Interviewer: The target is a DUF1795 domain-containing protein from Cyanobacteriota: MATIGAPVIGAPVWTPPAIACEYPGTVEPSRETRRYENTQLGLAFQIPANYRAMGRQGGQVSIMNPSDYLYIQCITQAGYGEGGWFSSLELSLDAVPAGSRGLEQAIRANSTWLDSQIRLVTEGGKEFAVYTYTDMHDEIEIANVAFFTADRRRLVTLSGPQNDPVFQQAIATLELR

The starting minibinder is: MIELEGDLSKEQIKKLLEIVKKKYKSARGAEFFLELALEKNLKVTIVIIKDNGSFKIIFKKEE

Backbone model:
Amino acid sequence: MATIGAPVIGAPVWTPPAIACEYPGTVEPSRETRRYENTQLGLAFQIPANYRAMGRQGGQVSIMNPSDYLYIQCITQAGYGEGGWFSSLELSLDAVPAGSRGLEQAIRANSTWLDSQIRLVTEGGKEFAVYTYTDMHDEIEIANVAFFTADRRRLVTLSGPQNDPVFQQAIATLELR
Amino acid sequence: MIELEGDLSKEQIKKLLEIVKKKYKSARGAEFFLELALEKNLKVTIVIIKDNGSFKIIFKKEE
């Protein structure tokens, strides 16, 4: 049995060790909802009250389970970790390609791999596109609602897993300006 | 298949992101984390993106 060493004389310097980020496990979406509003993108919709919105560069937004939010925050603050698949609602913002004559052309120019049907819908005087595709990663169907900003310079897309009740609620309560 | 190892420059990450967005079917996770790396100046040391869309992106602490 080893002898316990004498205490160190003087003030010890303690530095917290670098801690790898751990995913804390998915939290149940709350039954209570809140209104997410983004005036710059011209939309609003309902999300679970405990879901977090993470602002991204260029005015993009990711809306996610609070556990995903904390995990991504940890990676960002620690500067260390591993990126992987996670489920989120994404508000993306893309430039409208020159020469695009409508939503379908703009969408296909920005996603040349897309071979899905694009359905155009007009509701409340606002035109938007609806389409789905299968994510290569997990064979999950991703649903998309896309529209132009008022100046028609940007394409806004709200996307998420088609069978996710959180995404379904967002779409069902979607307000476009 | 994309397999890169070593410290990636911002220009390499931007070019990789462009390739992922335009040539790969639905690589949402890869797009997210490559964009995050540019936004937060995270150092990326390993990127593997397979033809089936699966990926591994390693962030290394900035020194």

Designer: All structures and binding effects here are predictions, so experiments might show something different.

Interviewer: Is E35K, in the binder's second helix, worse at binding than the starting design?

Designer: No, it is predicted to be better, and becomes the parent for further substitutions. E35 forms a salt bridge with target R56, which lysine only grazes. Meanwhile, binder F32 gains a backbone hydrogen bond to R56 and contact with target M64, which may outweigh the lost bridge.

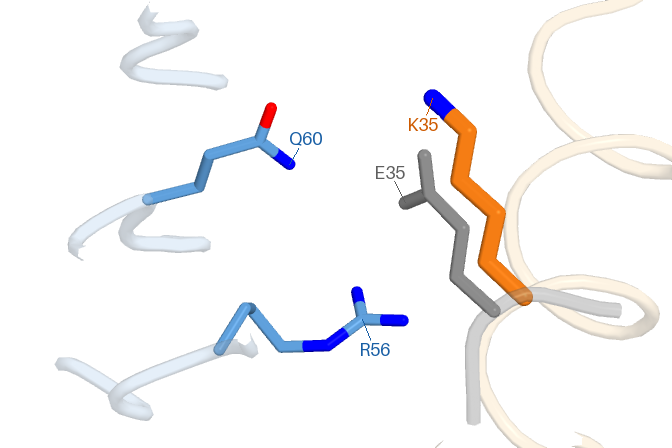
E35K beside target R56 and Q60, with the old side chain gray, the new one orange and target residues blue. Only one of the repeated predictions is pictured each time, with dashes for its possible hydrogen bonds; only those that persist from model to model count as bonds in the text.

Interviewer: I need a binder at least as good as the parent. Does F32Y, in the same helix, qualify?

Designer: No, its predicted binding falls far short. Tyrosine still meets target R56, I72 and F86 and reaches E90, but loses M64 and the backbone bond to R56. The added hydroxyl may fit poorly in this largely nonpolar spot.

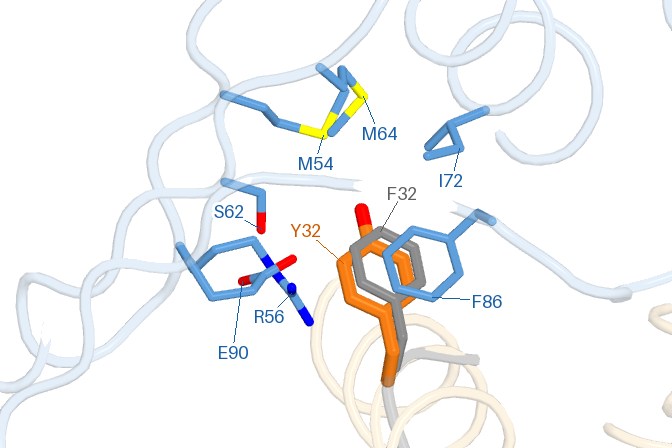
F32Y among target R56, M64, I72, F86 and E90.

Interviewer: Is binding lower or higher after F55T, in the third strand?

Designer: Neither; it is predicted to be essentially the same, so the parent stays. Phenylalanine lies against target G83, G84 and W85, threonine against G84 alone. New contacts elsewhere, including a salt bridge from binder K21 to target D94, may compensate.

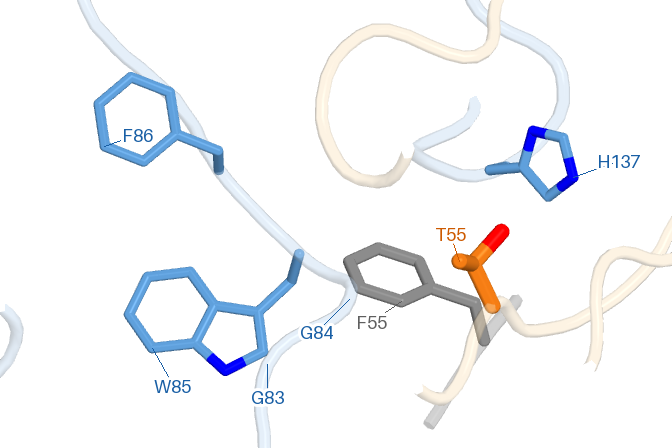
F55T near target G83, G84 and W85.

Interviewer: Does F33V, in the second helix, bind worse than the parent?

Designer: Yes, it is predicted to be worse. Phenylalanine contacts target G83 and F86, while valine keeps only G83. It is probably too short to fill this space.

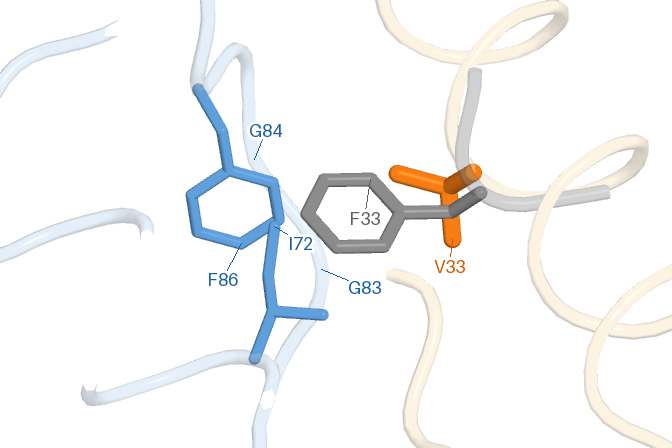
F33V with target G83 and F86.

Interviewer: Does F33W at least match the parent?

Designer: Yes, it surpasses it in predicted binding and is carried forward. Tryptophan keeps target G83 and F86, adds I72, I75 and G84, and hydrogen-bonds to the G84 backbone. Its larger ring system offers both nonpolar surface and an NH donor, which seem to suit this site.

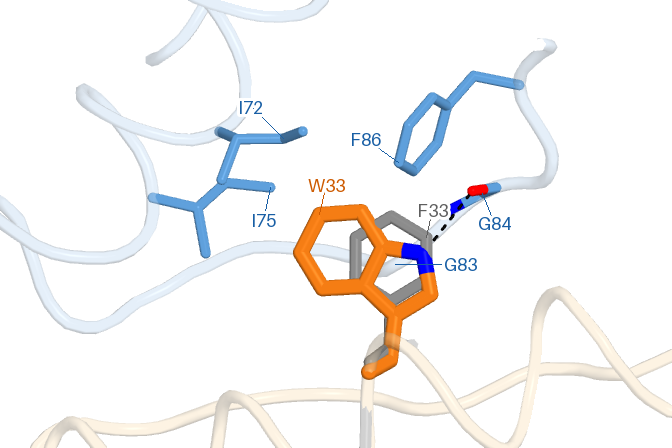
F33W among target I72, I75, G83, G84 and F86.

Interviewer: Does binding fall or rise with E39N, further along that helix?

Designer: Predicted binding falls sharply. Glutamate rests against target R56 and Q57 and forms a salt bridge with R56. The shorter, neutral asparagine still touches R56 but loses the bridge and Q57, suggesting that charge and reach matter here.

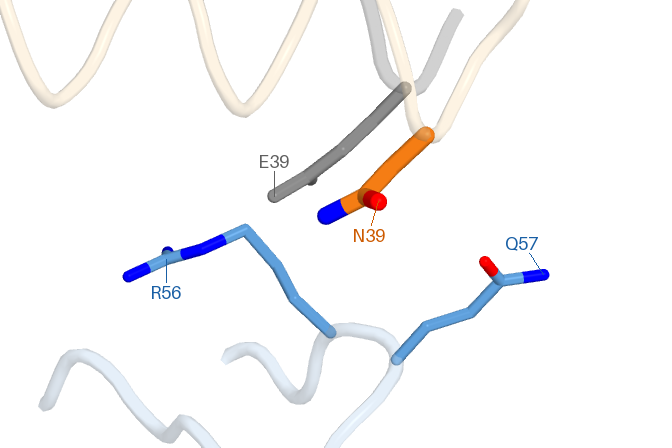
E39N beside target R56 and Q57.

Interviewer: Is the W33S mutant a poorer binder than the parent?

Designer: Yes, far poorer in the prediction. Its placement on the target is too uncertain to read contacts from. A small, polar serine presumably cannot replace tryptophan against target I72, I75 and F86.

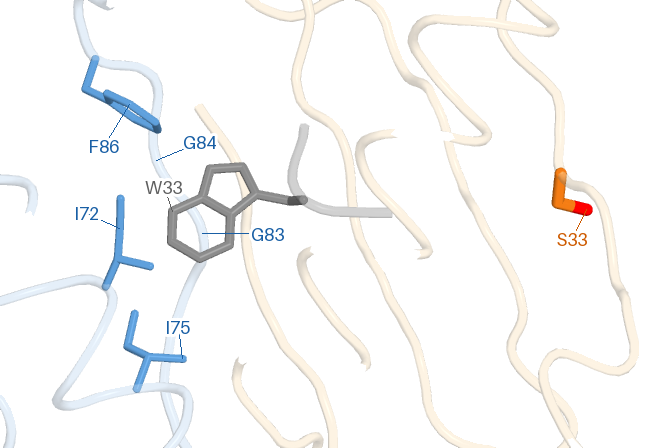
W33S laid onto the parent's pose, with target I72, I75, G84 and F86.

Interviewer: With the parent as the bar, does W33L clear it?

Designer: No, it is predicted to fall far short. Leucine retains target G83 and F86 but loses I72, I75 and the hydrogen bond to G84. Being hydrophobic is apparently not enough.

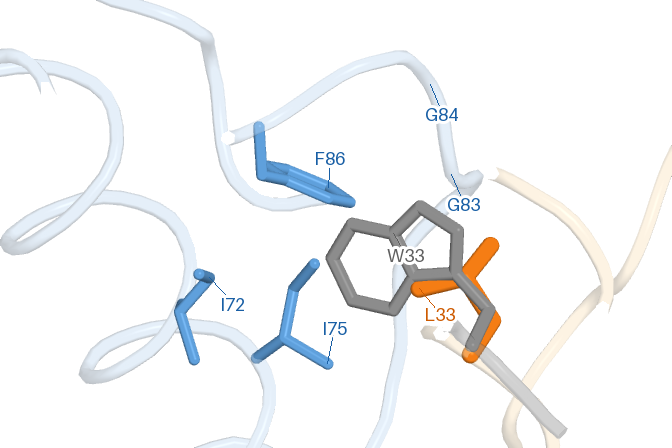
W33L among target I72, I75, G83, G84 and F86.

Interviewer: Is binding weaker or stronger with S26R, in the loop before the second helix?

Designer: It is computed to be about the same, and serine stays. Serine only brushes target T134, D135 and M136. Arginine lies against target W113 and Y133 and makes a backbone-to-backbone hydrogen bond with M136. The contacts don't explain why this brings no gain.

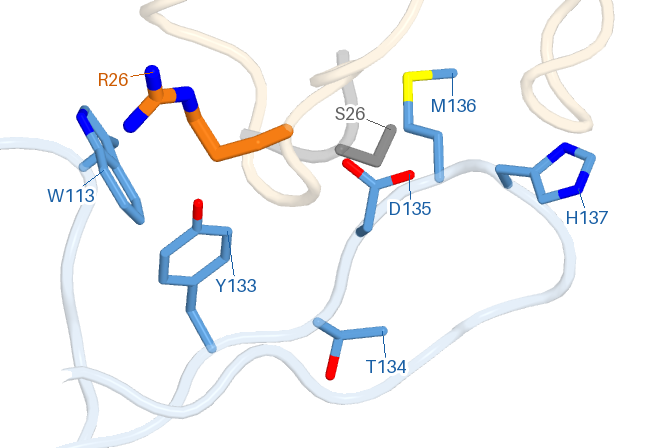
S26R near target W113, Y133, D135 and M136.

Interviewer: Is S54N, in the third strand, worse than the parent?

Designer: No, it is predicted to bind better and becomes the parent. Serine skims target H137, while asparagine has no stable target contact. Elsewhere, binder Y24 and A27 gain contact with target M136, and A27 gains a backbone hydrogen bond to target D135, although binder K21 loses one to target W113. The benefit therefore looks indirect.

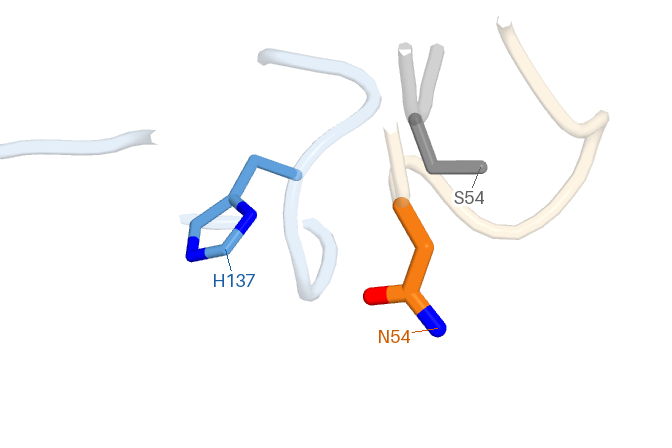
S54N with target H137.

Interviewer: Does F32I, in the second helix, hold up against this parent?

Designer: No, its modelled binding is far weaker. Isoleucine keeps target F86 and picks up E90, but gives up R56 and I72. Taken with the tyrosine result, this suggests a preference for a flat, wholly nonpolar ring.

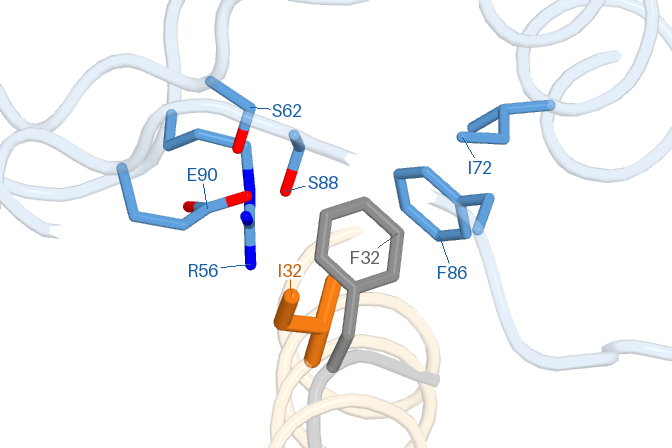
F32I among target R56, I72, F86 and E90.

Interviewer: Is binding lower or higher after A27L, in the loop?

Designer: Lower, by prediction. Leucine keeps alanine's backbone bond to target D135 but loses M136. Binder I49 also parts from M136, and binder K25 from target W113, so the extra bulk may unsettle the loop's fit.

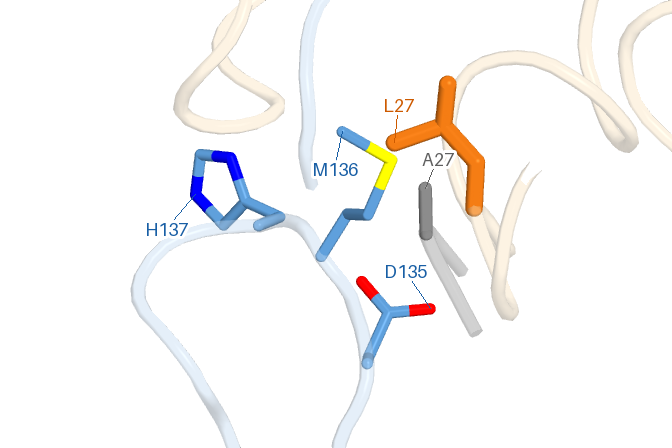
A27L beside target D135, M136 and H137.

Interviewer: Does W33H bind worse than the parent?

Designer: Yes, it is expected to be much worse, and no reliable bound arrangement emerges. Histidine can donate a hydrogen bond, as tryptophan does to target G84, but its smaller, more polar ring probably cannot span target I72, I75 and F86.

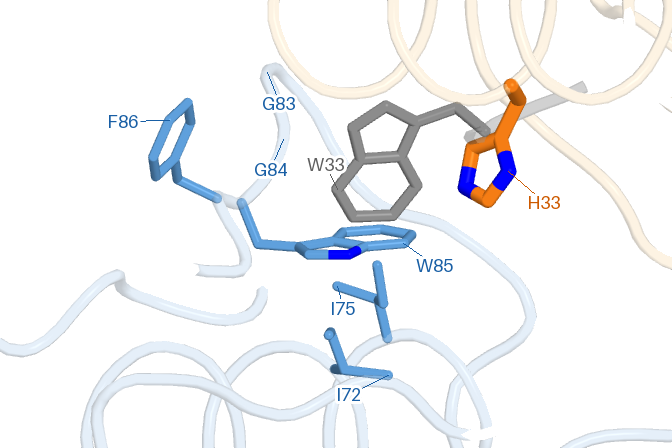
W33H with target I72, I75, G84 and F86.

Interviewer: Is A27P at least as good as the parent?

Designer: No, its predicted binding falls short. Proline contacts target W113 and Y133 instead of D135 and M136, and binder S26 loses its backbone bond to M136. Proline restricts the backbone and has no amide hydrogen to donate, either of which could disrupt the loop's bonding.

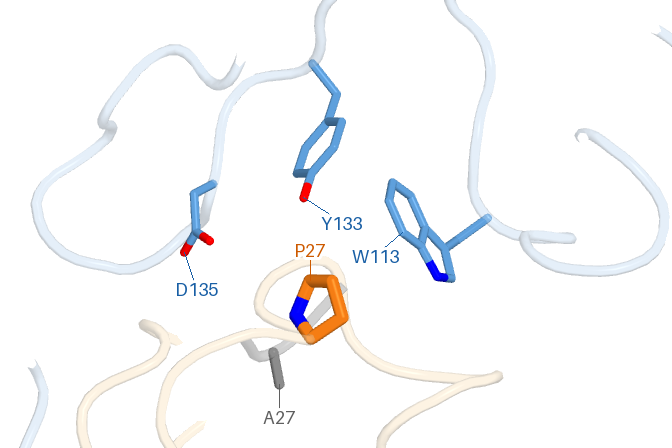
A27P with target W113, Y133 and D135, the old binder laid onto the new pose.

Interviewer: Which way does binding move with G29F, in the second helix?

Designer: Steeply down, in the prediction. Glycine hardly meets target W85, whereas phenylalanine presses against W85 and F86. However, binder S26 and A27 lose their backbone bonds to target M136 and D135, respectively. The ring may wedge the loop away.

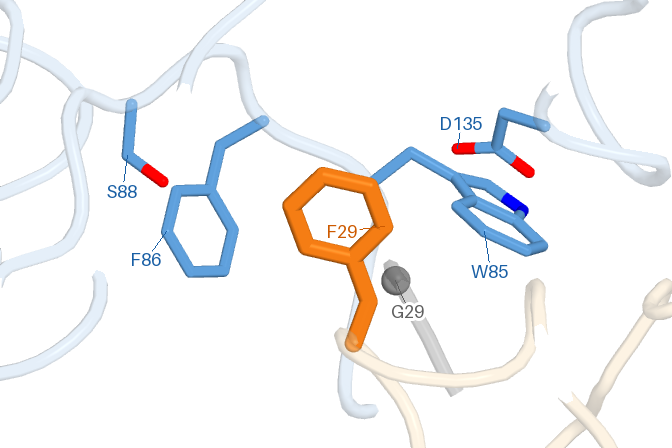
G29F near target W85, F86 and D135.

Interviewer: Is K56Y, in the third strand, worse than the parent?

Designer: Yes, predicted binding is weaker. Both side chains lie against target E82, so the contacts don't explain it. Lysine's positive charge may simply suit that acidic neighbor better.

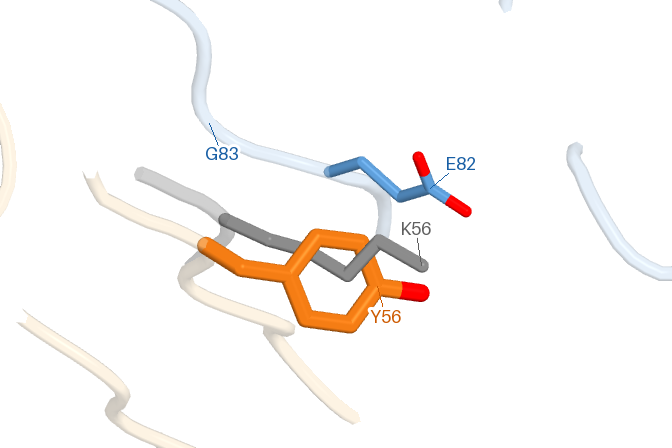
K56Y beside target E82 and G83.

Interviewer: Does K40F, in the second helix, meet the parent's standard?

Designer: Yes, it matches it in predicted binding, though it is not kept. Both residues contact target T76, and binder L36 gains contact with target I72. Lysine's hydrocarbon stem may serve as well as a ring here.

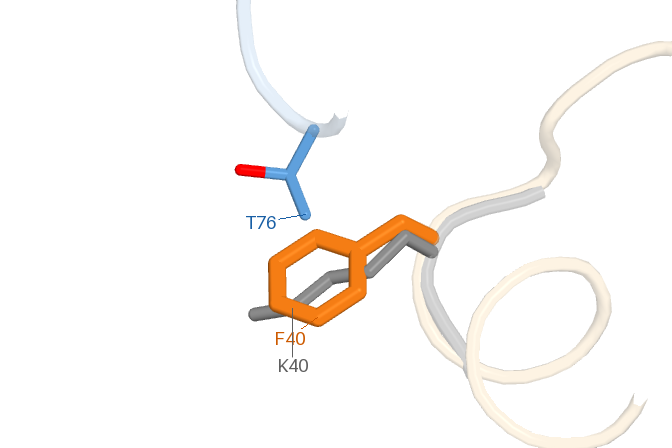
K40F beside target T76.

Interviewer: Is binding lower or higher after W33F, which restores the starting residue?

Designer: It is predicted to be much lower. Phenylalanine touches target G83, G84 and F86, but misses I72 and I75, and its ring cannot donate the hydrogen bond to G84. Binder A27 also loses its bond to target D135. Tryptophan's size and donor probably both help, though no mutant cleanly separates them.

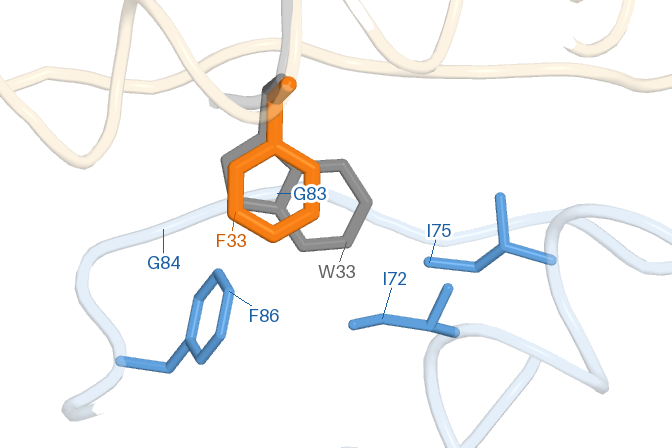
W33F among target I72, I75, G83, G84 and F86.

Interviewer: Which design comes out best overall?

Designer: E35K+F33W+S54N, which has a confidently modelled interface and is predicted to bind far better than the start: MIELEGDLSKEQIKKLLEIVKKKYKSARGAEFWLKLALEKNLKVTIVIIKDNGNFKIIFKKEE

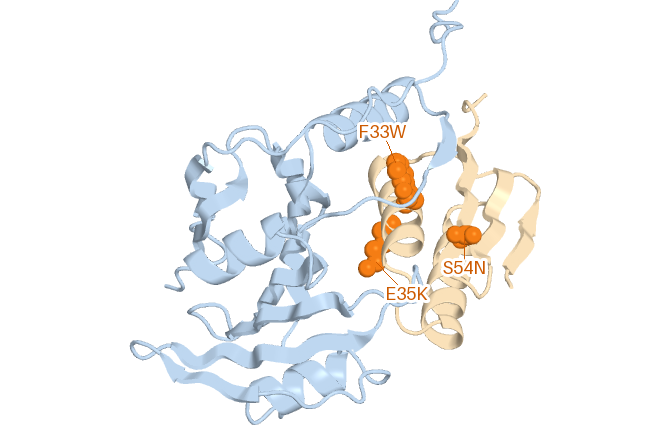
The final complex, with the target pale blue, the binder pale orange and the E35K+F33W+S54N side chains as orange spheres.

Interviewer: What does this target want from a binder?

Designer: The predictions favor a second helix anchored by phenylalanine at 32, against target R56, I72 and F86, and tryptophan at 33, spanning target I72, I75 and F86 while bonding to the G84 backbone. They also favor glutamate at 39 to pair with target R56. At binder position 35, though, lysine does better than a second glutamate, and asparagine at 54 seems to help indirectly.

In and beside the binder's loop, they favor a small A27 and G29, apparently leaving room for backbone bonds to target D135 and M136. Binder R28 bonds to target S88 and S159, and the backbones of binder I57 and F59 pair with target G83 and G81, but no mutant tests those positions. Binder positions 26, 40 and 55 each tolerate the one alternative tried.

The predictions argue against smaller residues at 33, tyrosine or isoleucine at 32, bulk at 27 or 29, proline at 27, and trading the charges at 39 and 56 for asparagine and tyrosine, respectively.